Interviewer: The surface this nanobody covers is a helical face of the bacterial flagellar protein FliS, where tyrosines and a leucine lie among acidic side chains and arginines.

The target sequence is: MSINSMGYEAYRKTQIQTADQGSLILMCYDGAINSLKKAREAQQEHDYQTRAHALGKAQNILWELTNSLNHSAGEIADNLESLYNYMIRRIVDAGYHNSIEPIDEVISYLQELKGSWEQIIKKSS

The starting nanobody is: QVQLQESGGGLVQAGGSLRLSCAASGYTSSIIKMGWYRQAPGKEREFVAAILRYGNTIYADSVKGRFTISRDNAKNTVYLQMNSLKPEDTAVYYCAALSVSRGGAYDYWGQGTQVTVSS

Structure prediction before any mutation:
Amino acid sequence: MSINSMGYEAYRKTQIQTADQGSLILMCYDGAINSLKKAREAQQEHDYQTRAHALGKAQNILWELTNSLNHSAGEIADNLESLYNYMIRRIVDAGYHNSIEPIDEVISYLQELKGSWEQIIKKSS
Amino acid sequence: QVQLQESGGGLVQAGGSLRLSCAASGYTSSIIKMGWYRQAPGKEREFVAAILRYGNTIYADSVKGRFTISRDNAKNTVYLQMNSLKPEDTAVYYCAALSVSRGGAYDYWGQGTQVTVSS
């Protein structure tokens, strides 16, 4: 599976037209990454209310990315859906077990996908 | 279908080292994470270390600085170098792989290899 090669195609059809489609996708990834980093810090500080809110925000962003997928793009959109659903499952697991490892794993996937989007957007401009 | 084969377990004295190997075969192109879990008798299986597709690594706090995970892409093999071993590291170590494709995300597990650290 090539997570990187079809991410842009899967999101080309966005409902928001006030900003560049690529910029909107990158803002979602940054939002999810930042929320997960906040959850990580909150856990280390034993601030479980902030942690729960930050995990929830990351989940909501991933749900929005999932629901925005263009499944007419074929197998790549299906593969991204599978990955996003897995990430949501890992975030839930982090909340249930008070564990940091799933948070770091999801951040790593989001950073990889963000890099792929940046390359695609740069070539398209 | 992914098949995982562990090797390298055994008996070692405290302070010693072991290197575990996990060879993946079958449909390996959809694997995005490989790693190690361990289970001591009477305890739940716990995360040890993972290596992600682009080389990022994640470690449990209890093994940071002592264990190193690495990957040989040409051999589809992941290694766990375990240094400064302690009796509490005694467990069955399982290799695991996460595969992601259009049908979903699936975990595959090896059979496990025993690591015993004696004082």

How should we read its variants?

Designer: All structures and binding outcomes here are computed, and none has been measured. Numbering runs sequentially along each chain, without an antibody scheme.

Interviewer: The binder's Val100, in CDR3, rests against target Ser82 and Leu83. What is your verdict on p.Val100Gln?

Designer: Very unfavourable; predicted binding drops sharply. No reliable pose emerges, perhaps because a longer, polar side chain suits the spot beside Leu83 poorly.

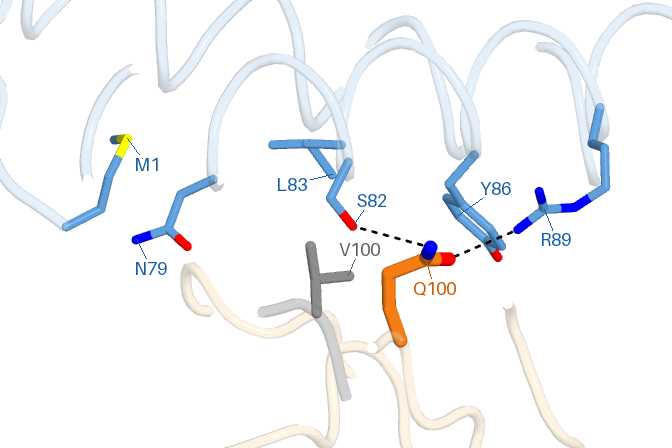
The p.Val100Gln change near target Ser82, Leu83 and Tyr86, with the old side chain gray, the new one orange and target residues blue. The close-ups each come from a single predicted structure, whose polar contacts are dashed; the description keeps to bonds found in a majority of the models.

Interviewer: Lys33 in CDR1 hydrogen-bonds to target Tyr86 and forms a salt bridge with target Glu105, close to Arg90. Does p.Lys33His outperform the starting design?

Designer: No, it is predicted to underperform badly, with no dependable placement. Histidine, shorter and mostly uncharged, probably cannot replace that bridge.

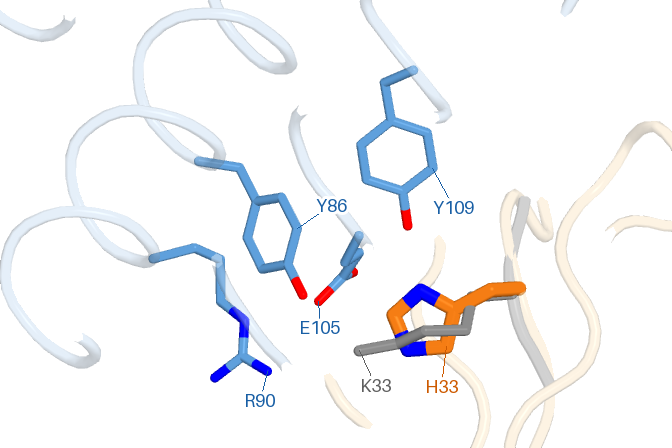
The p.Lys33His variant laid onto the earlier pose, near target Tyr86 and Glu105.

Interviewer: Ile32 in CDR1 touches target Tyr109. Is the binder improved by p.Ile32Leu?

Designer: It appears not; modelled binding worsens and the pose is uncertain. The two residues are isomers, so shape probably matters here.

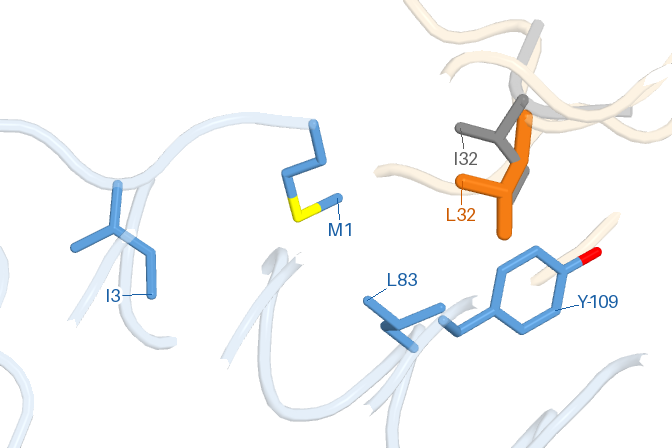
The p.Ile32Leu change near target Leu83 and Tyr109.

Interviewer: Leu52 in CDR2 also meets target Tyr109, while binder Ser29 and Arg53 lack steady contacts. Is p.Ser29Arg + p.Lys33Arg + p.Leu52Ile + p.Arg53Ser, which also replaces the bridging lysine, a downgrade?

Designer: Yes, a large predicted downgrade, without a trustworthy pose. Reshaping positions 33 and 52 may spoil the fit, but no change can be singled out.

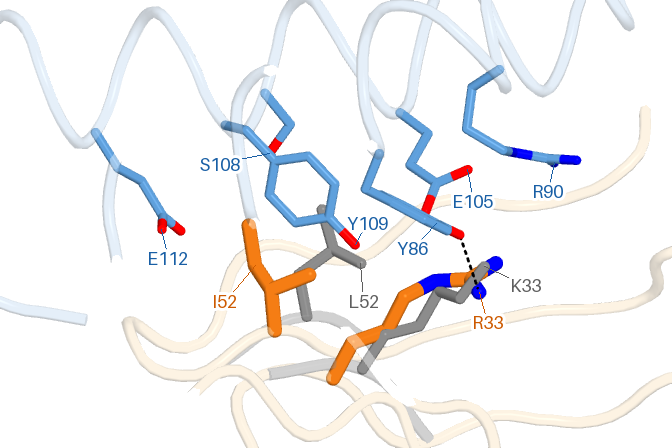
The p.Lys33Arg + p.Leu52Ile changes near target Tyr86, Glu105 and Tyr109.

Interviewer: Tyr54 in CDR2 lies against target Glu112, and Gly104 in CDR3 makes a backbone hydrogen bond to target Ser82. How do you judge p.Tyr54Phe + p.Gly104Leu?

Designer: Unfavourably; computed binding falls steeply, and the placement is unclear. The lost hydroxyl, the added bulk or both could be responsible.

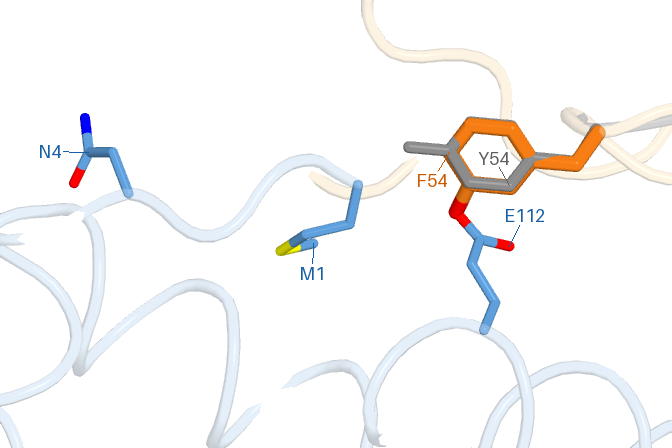
The p.Tyr54Phe change near target Asn4 and Glu112.

Interviewer: Does p.Tyr54Lys, replacing that same ring beside target Glu112, beat the starting design?

Designer: No, it is expected to bind less well, and no firm pose appears. A positive charge near the glutamate seemingly does not make up for the tyrosine.

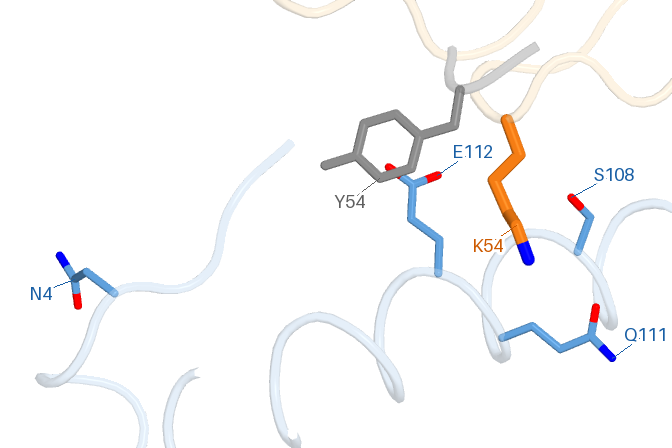
The p.Tyr54Lys change near target Ser108 and Glu112.

Interviewer: Ile58 in CDR2 contacts target Asp104 and Glu105. Does changing it along with the tyrosine, in p.Tyr54Leu + p.Ile58Leu, help?

Designer: Apparently not; predicted binding weakens. Without a credible pose, contacts cannot tell us which leucine matters.

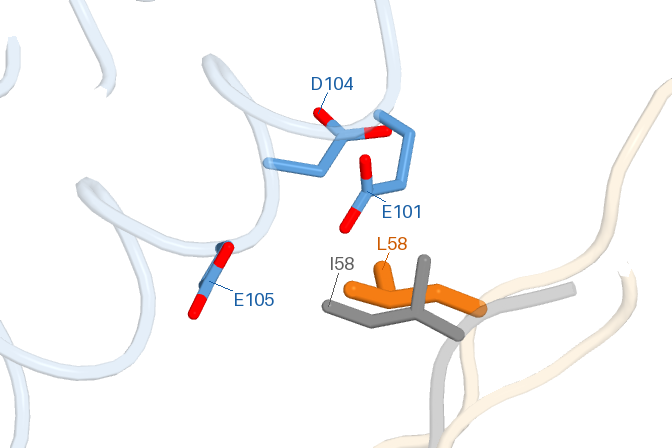
The p.Ile58Leu change near target Glu101, Asp104 and Glu105.

Interviewer: Is p.Gly104Leu alone, at the glycine bonded to target Ser82, a step down?

Designer: Yes, a long step down in the predictions, with the pose unresolved. The loop may need glycine's small size or backbone freedom. This change could account for the earlier loss alongside p.Tyr54Phe.

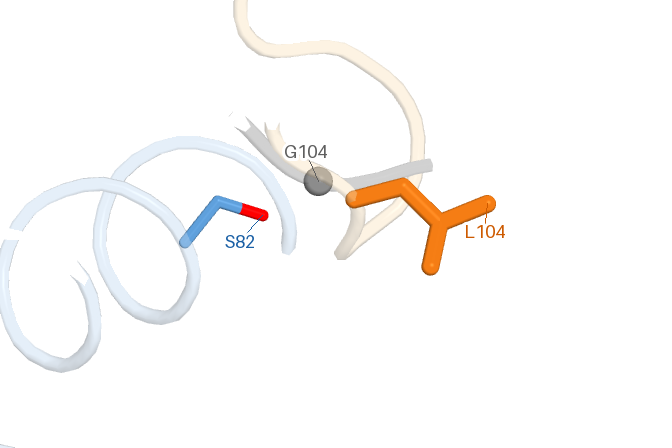
The p.Gly104Leu change near target Ser82.

Interviewer: Back at binder Ile32, against target Tyr109, what is the verdict on p.Ile32Met?

Designer: Favourable; predicted binding rises, making this the best design so far. Methionine keeps Tyr109 and reaches target Ile3, which binder Tyr54 now touches too. A flexible, unbranched chain may fit where isoleucine and leucine are awkward.

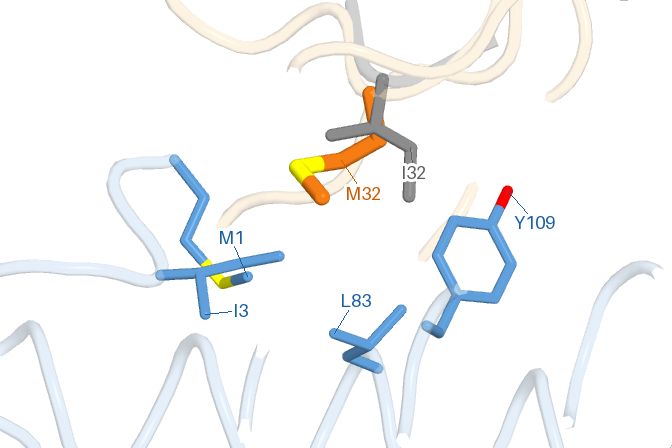
The p.Ile32Met change near target Ile3 and Tyr109.

Interviewer: In CDR3, Ser101 has a backbone hydrogen bond to target Ser82, and Ala105 touches target Tyr86. Does p.Ser101Arg + p.Ala105Glu outperform the Met32 design?

Designer: No, it underperforms in the model. Both contacts survive, and binder Glu105 gains a salt bridge to target Arg89. Packing grows at target Leu83 and Tyr86 but disappears at Ile3 and Asp104, which may outweigh the gains.

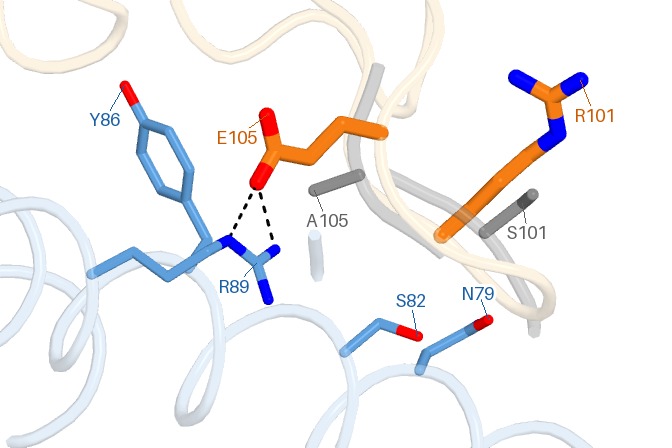
The p.Ser101Arg + p.Ala105Glu changes near target Ser82, Tyr86 and Arg89.

Interviewer: Binder Tyr54 sits against target Ile3 and Glu112, and binder Ala105 against Tyr86. Is p.Tyr54Asp + p.Ala105Glu an improvement?

Designer: It seems not; computed binding is much worse. The aspartate hydrogen-bonds to target Ser108 and the glutamate pairs with target Arg89, but these may not repay the lost ring packing.

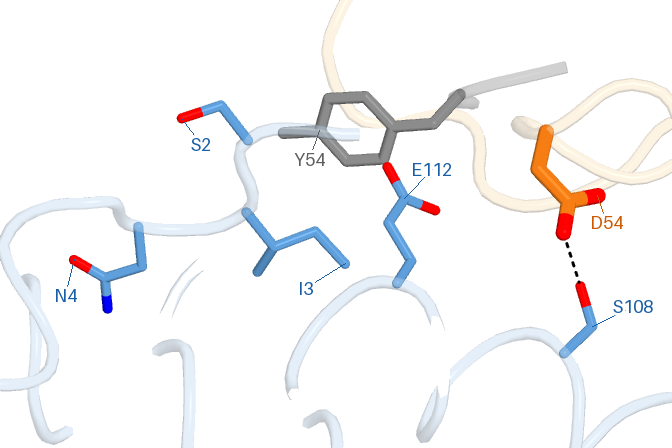
The p.Tyr54Asp change near target Ile3, Ser108 and Glu112.

Interviewer: With Met32 present, should p.Tyr54Lys, at that same tyrosine, count as a downgrade?

Designer: Yes, a severe one by prediction. Lysine still touches target Glu112, which gains a salt bridge from binder Arg53, but it misses target Ile3. Lysine loses on both backgrounds, so it probably substitutes poorly for the ring.

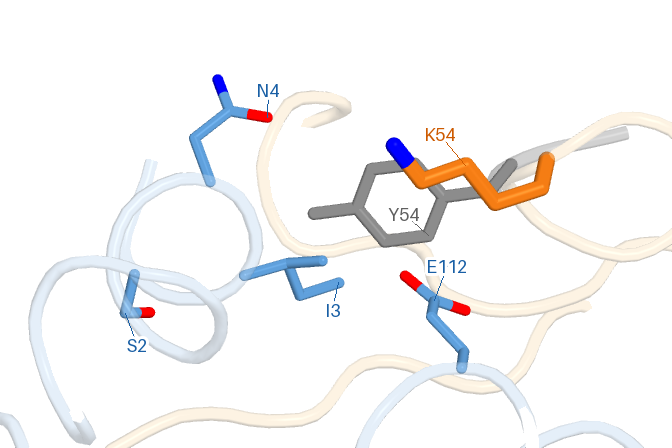
The p.Tyr54Lys change near target Ile3 and Glu112.

Interviewer: Ile31 in CDR1 has no stable contact, while binder Ala105 meets target Tyr86. How do you rate p.Ile31Phe + p.Ala105Glu?

Designer: Strongly unfavourable for modelled binding. Phenylalanine finds no lasting partner. The bridge to target Arg89 forms, but the binder loses its packing against target Ile3 and a backbone bond to target Met1, possibly the greater cost.

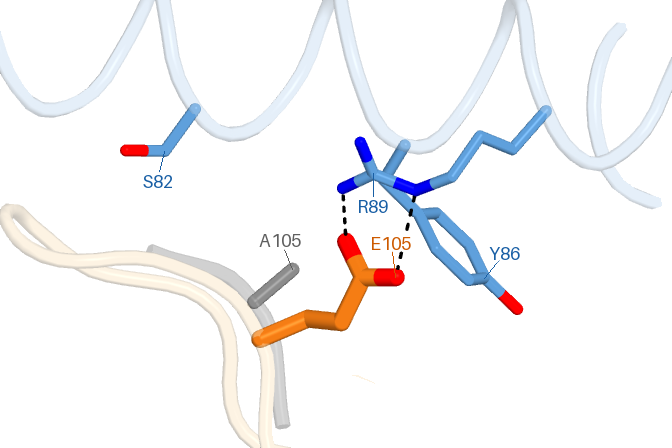
The p.Ala105Glu change near target Tyr86 and Arg89.

Interviewer: Binder Tyr54 contacts target Ile3 and Glu112, and binder Ile58 spans target Glu101, Asp104 and Glu105. Does p.Tyr54Asp + p.Ile58Leu outperform the best design so far?

Designer: Yes, it is predicted to, and both changes carry forward. Aspartate hydrogen-bonds to target Ser108, though close to the like-charged Glu112, while leucine keeps Glu101 and Glu105. Each change has lost in another pairing, and the contacts do not explain the difference.

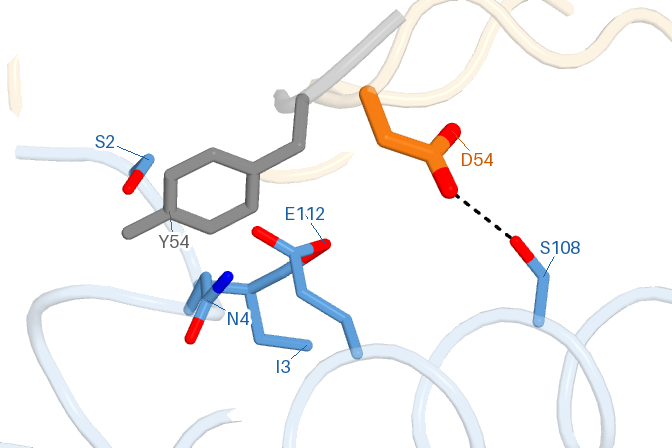
The p.Tyr54Asp change near target Ser108 and Glu112.

Interviewer: Binder Arg53 now touches target Met1, and binder Ile31 remains unengaged. In CDR3, Ser101 bonds to target Ser82, while Ala105 meets target Tyr86 and makes a backbone bond to Arg89. Is the binder improved by p.Ile31Phe + p.Arg53Ser + p.Ser101Arg + p.Ala105Glu?

Designer: It appears so; predicted binding strengthens, and all four are kept. Binder Ser53 hydrogen-bonds to target Glu112, the new arginine retains the backbone bond, and the glutamate bridges to Arg89. Binder Met32 and Val100 also reach Tyr86, while Phe31 has no steady partner. Three of these changes appeared in losing pairs, so Ser53 or the altered CDR2 around it may matter, but neither is isolated.

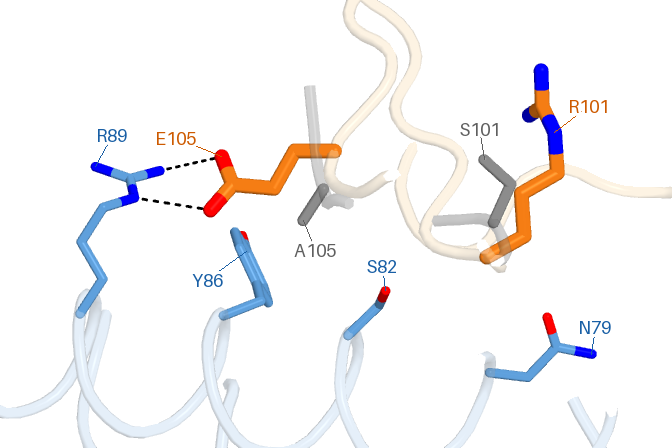
The p.Ser101Arg + p.Ala105Glu changes near target Ser82, Tyr86 and Arg89.

Interviewer: Binder Leu52 nestles against target Glu105 and Tyr109. Is p.Leu52Tyr a downgrade?

Designer: Yes, a major computed downgrade, leaving no convincing pose. The ring is probably too large for that space.

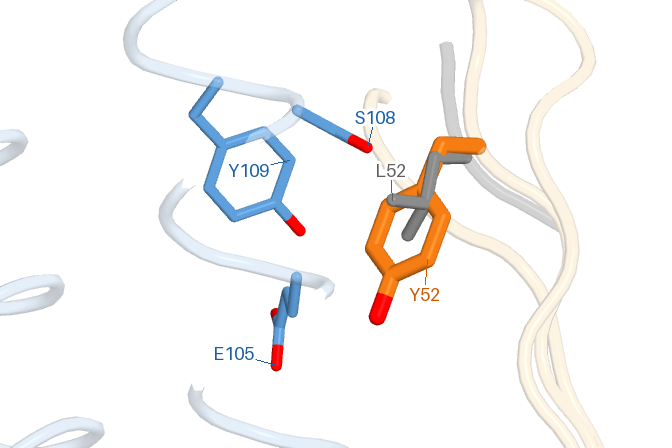
The p.Leu52Tyr variant laid onto the earlier pose, near target Glu105 and Tyr109.

Interviewer: In CDR3, Leu98 and Glu105 both touch target Tyr86, and the glutamate pairs with target Arg89. Your verdict on p.Leu98Ile + p.Glu105Asp?

Designer: Unfavourable; expected binding goes down. Those contacts persist, and binder Lys33 gains a bridge to target Glu101. However, binder Ser53 loses its bond to target Glu112, and framework Lys64 approaches the like-charged target Arg40. The new side chains may shift how the binder sits.

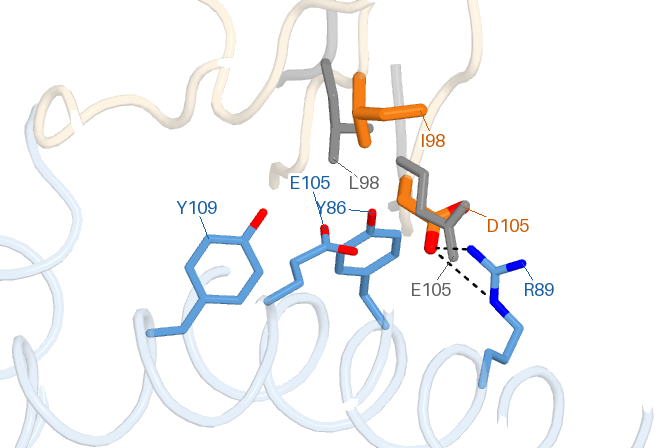
The p.Leu98Ile + p.Glu105Asp changes near target Tyr86 and Arg89.

Interviewer: Binder Lys33 holds target Tyr86 and Glu105, and binder Ser53 bonds to Glu112. The binder's Leu58 covers the acidic patch around target Asp104, and its Gly104 only grazes target Ser82. Does p.Lys33Val + p.Ser53His + p.Leu58Tyr + p.Gly104His beat the best design so far?

Designer: No, it falls far behind in predicted binding and cannot be placed reliably. Losing the lysine and glycine is a plausible cause, given their single replacements, though the four effects cannot be separated.

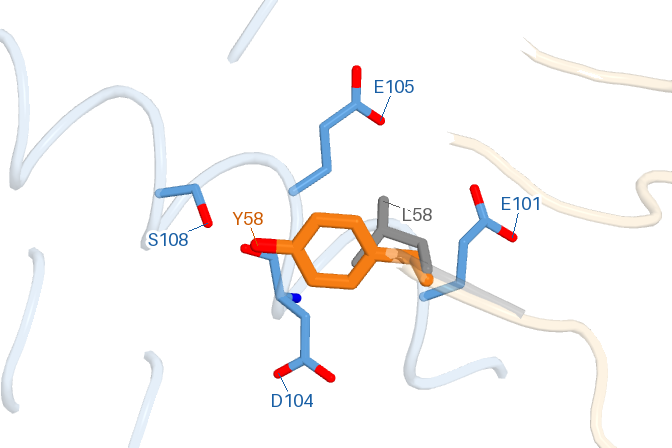
The p.Leu58Tyr change, with the variant laid onto the earlier pose, near target Glu101, Asp104 and Glu105.

Interviewer: Which design comes out best overall?

Designer: The one carrying p.Ile31Phe + p.Ile32Met + p.Arg53Ser + p.Tyr54Asp + p.Ile58Leu + p.Ser101Arg + p.Ala105Glu. It is predicted to bind far better than the start, with a confidently modelled interface.

Its sequence is: QVQLQESGGGLVQAGGSLRLSCAASGYTSSFMKMGWYRQAPGKEREFVAAILSDGNTLYADSVKGRFTISRDNAKNTVYLQMNSLKPEDTAVYYCAALSVRRGGEYDYWGQGTQVTVSS

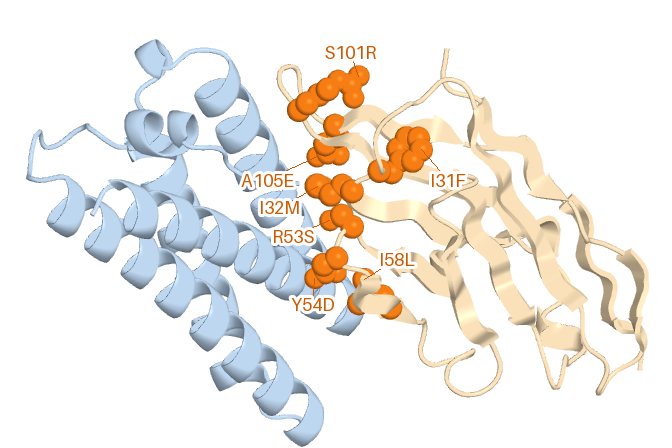
The final complex, with the target pale blue, the binder pale orange and side chains that differ from the start as orange spheres.

Interviewer: What does this target want from a binder?

Designer: The predictions favor well-fitted aliphatic side chains over target Leu83, Tyr86 and Tyr109: methionine at binder position 32, leucines at 52 and 98, and valine at 100. Around them, they favor binder Lys33 pairing with target Glu105, and glycine at binder position 104. In the best model, binder Arg102 also pairs with target Asp78, and framework Phe47 rests against target Glu101, though neither is varied.

The binder's Ser53, Asp54, Leu58 and Glu105 are favored only in particular combinations, so a new salt bridge or hydrogen bond should be weighed against what is lost elsewhere. The predictions argue against bulk at binder positions 52 and 104, glutamine at 100, leucine at 32, lysine at 54, and giving up Lys33.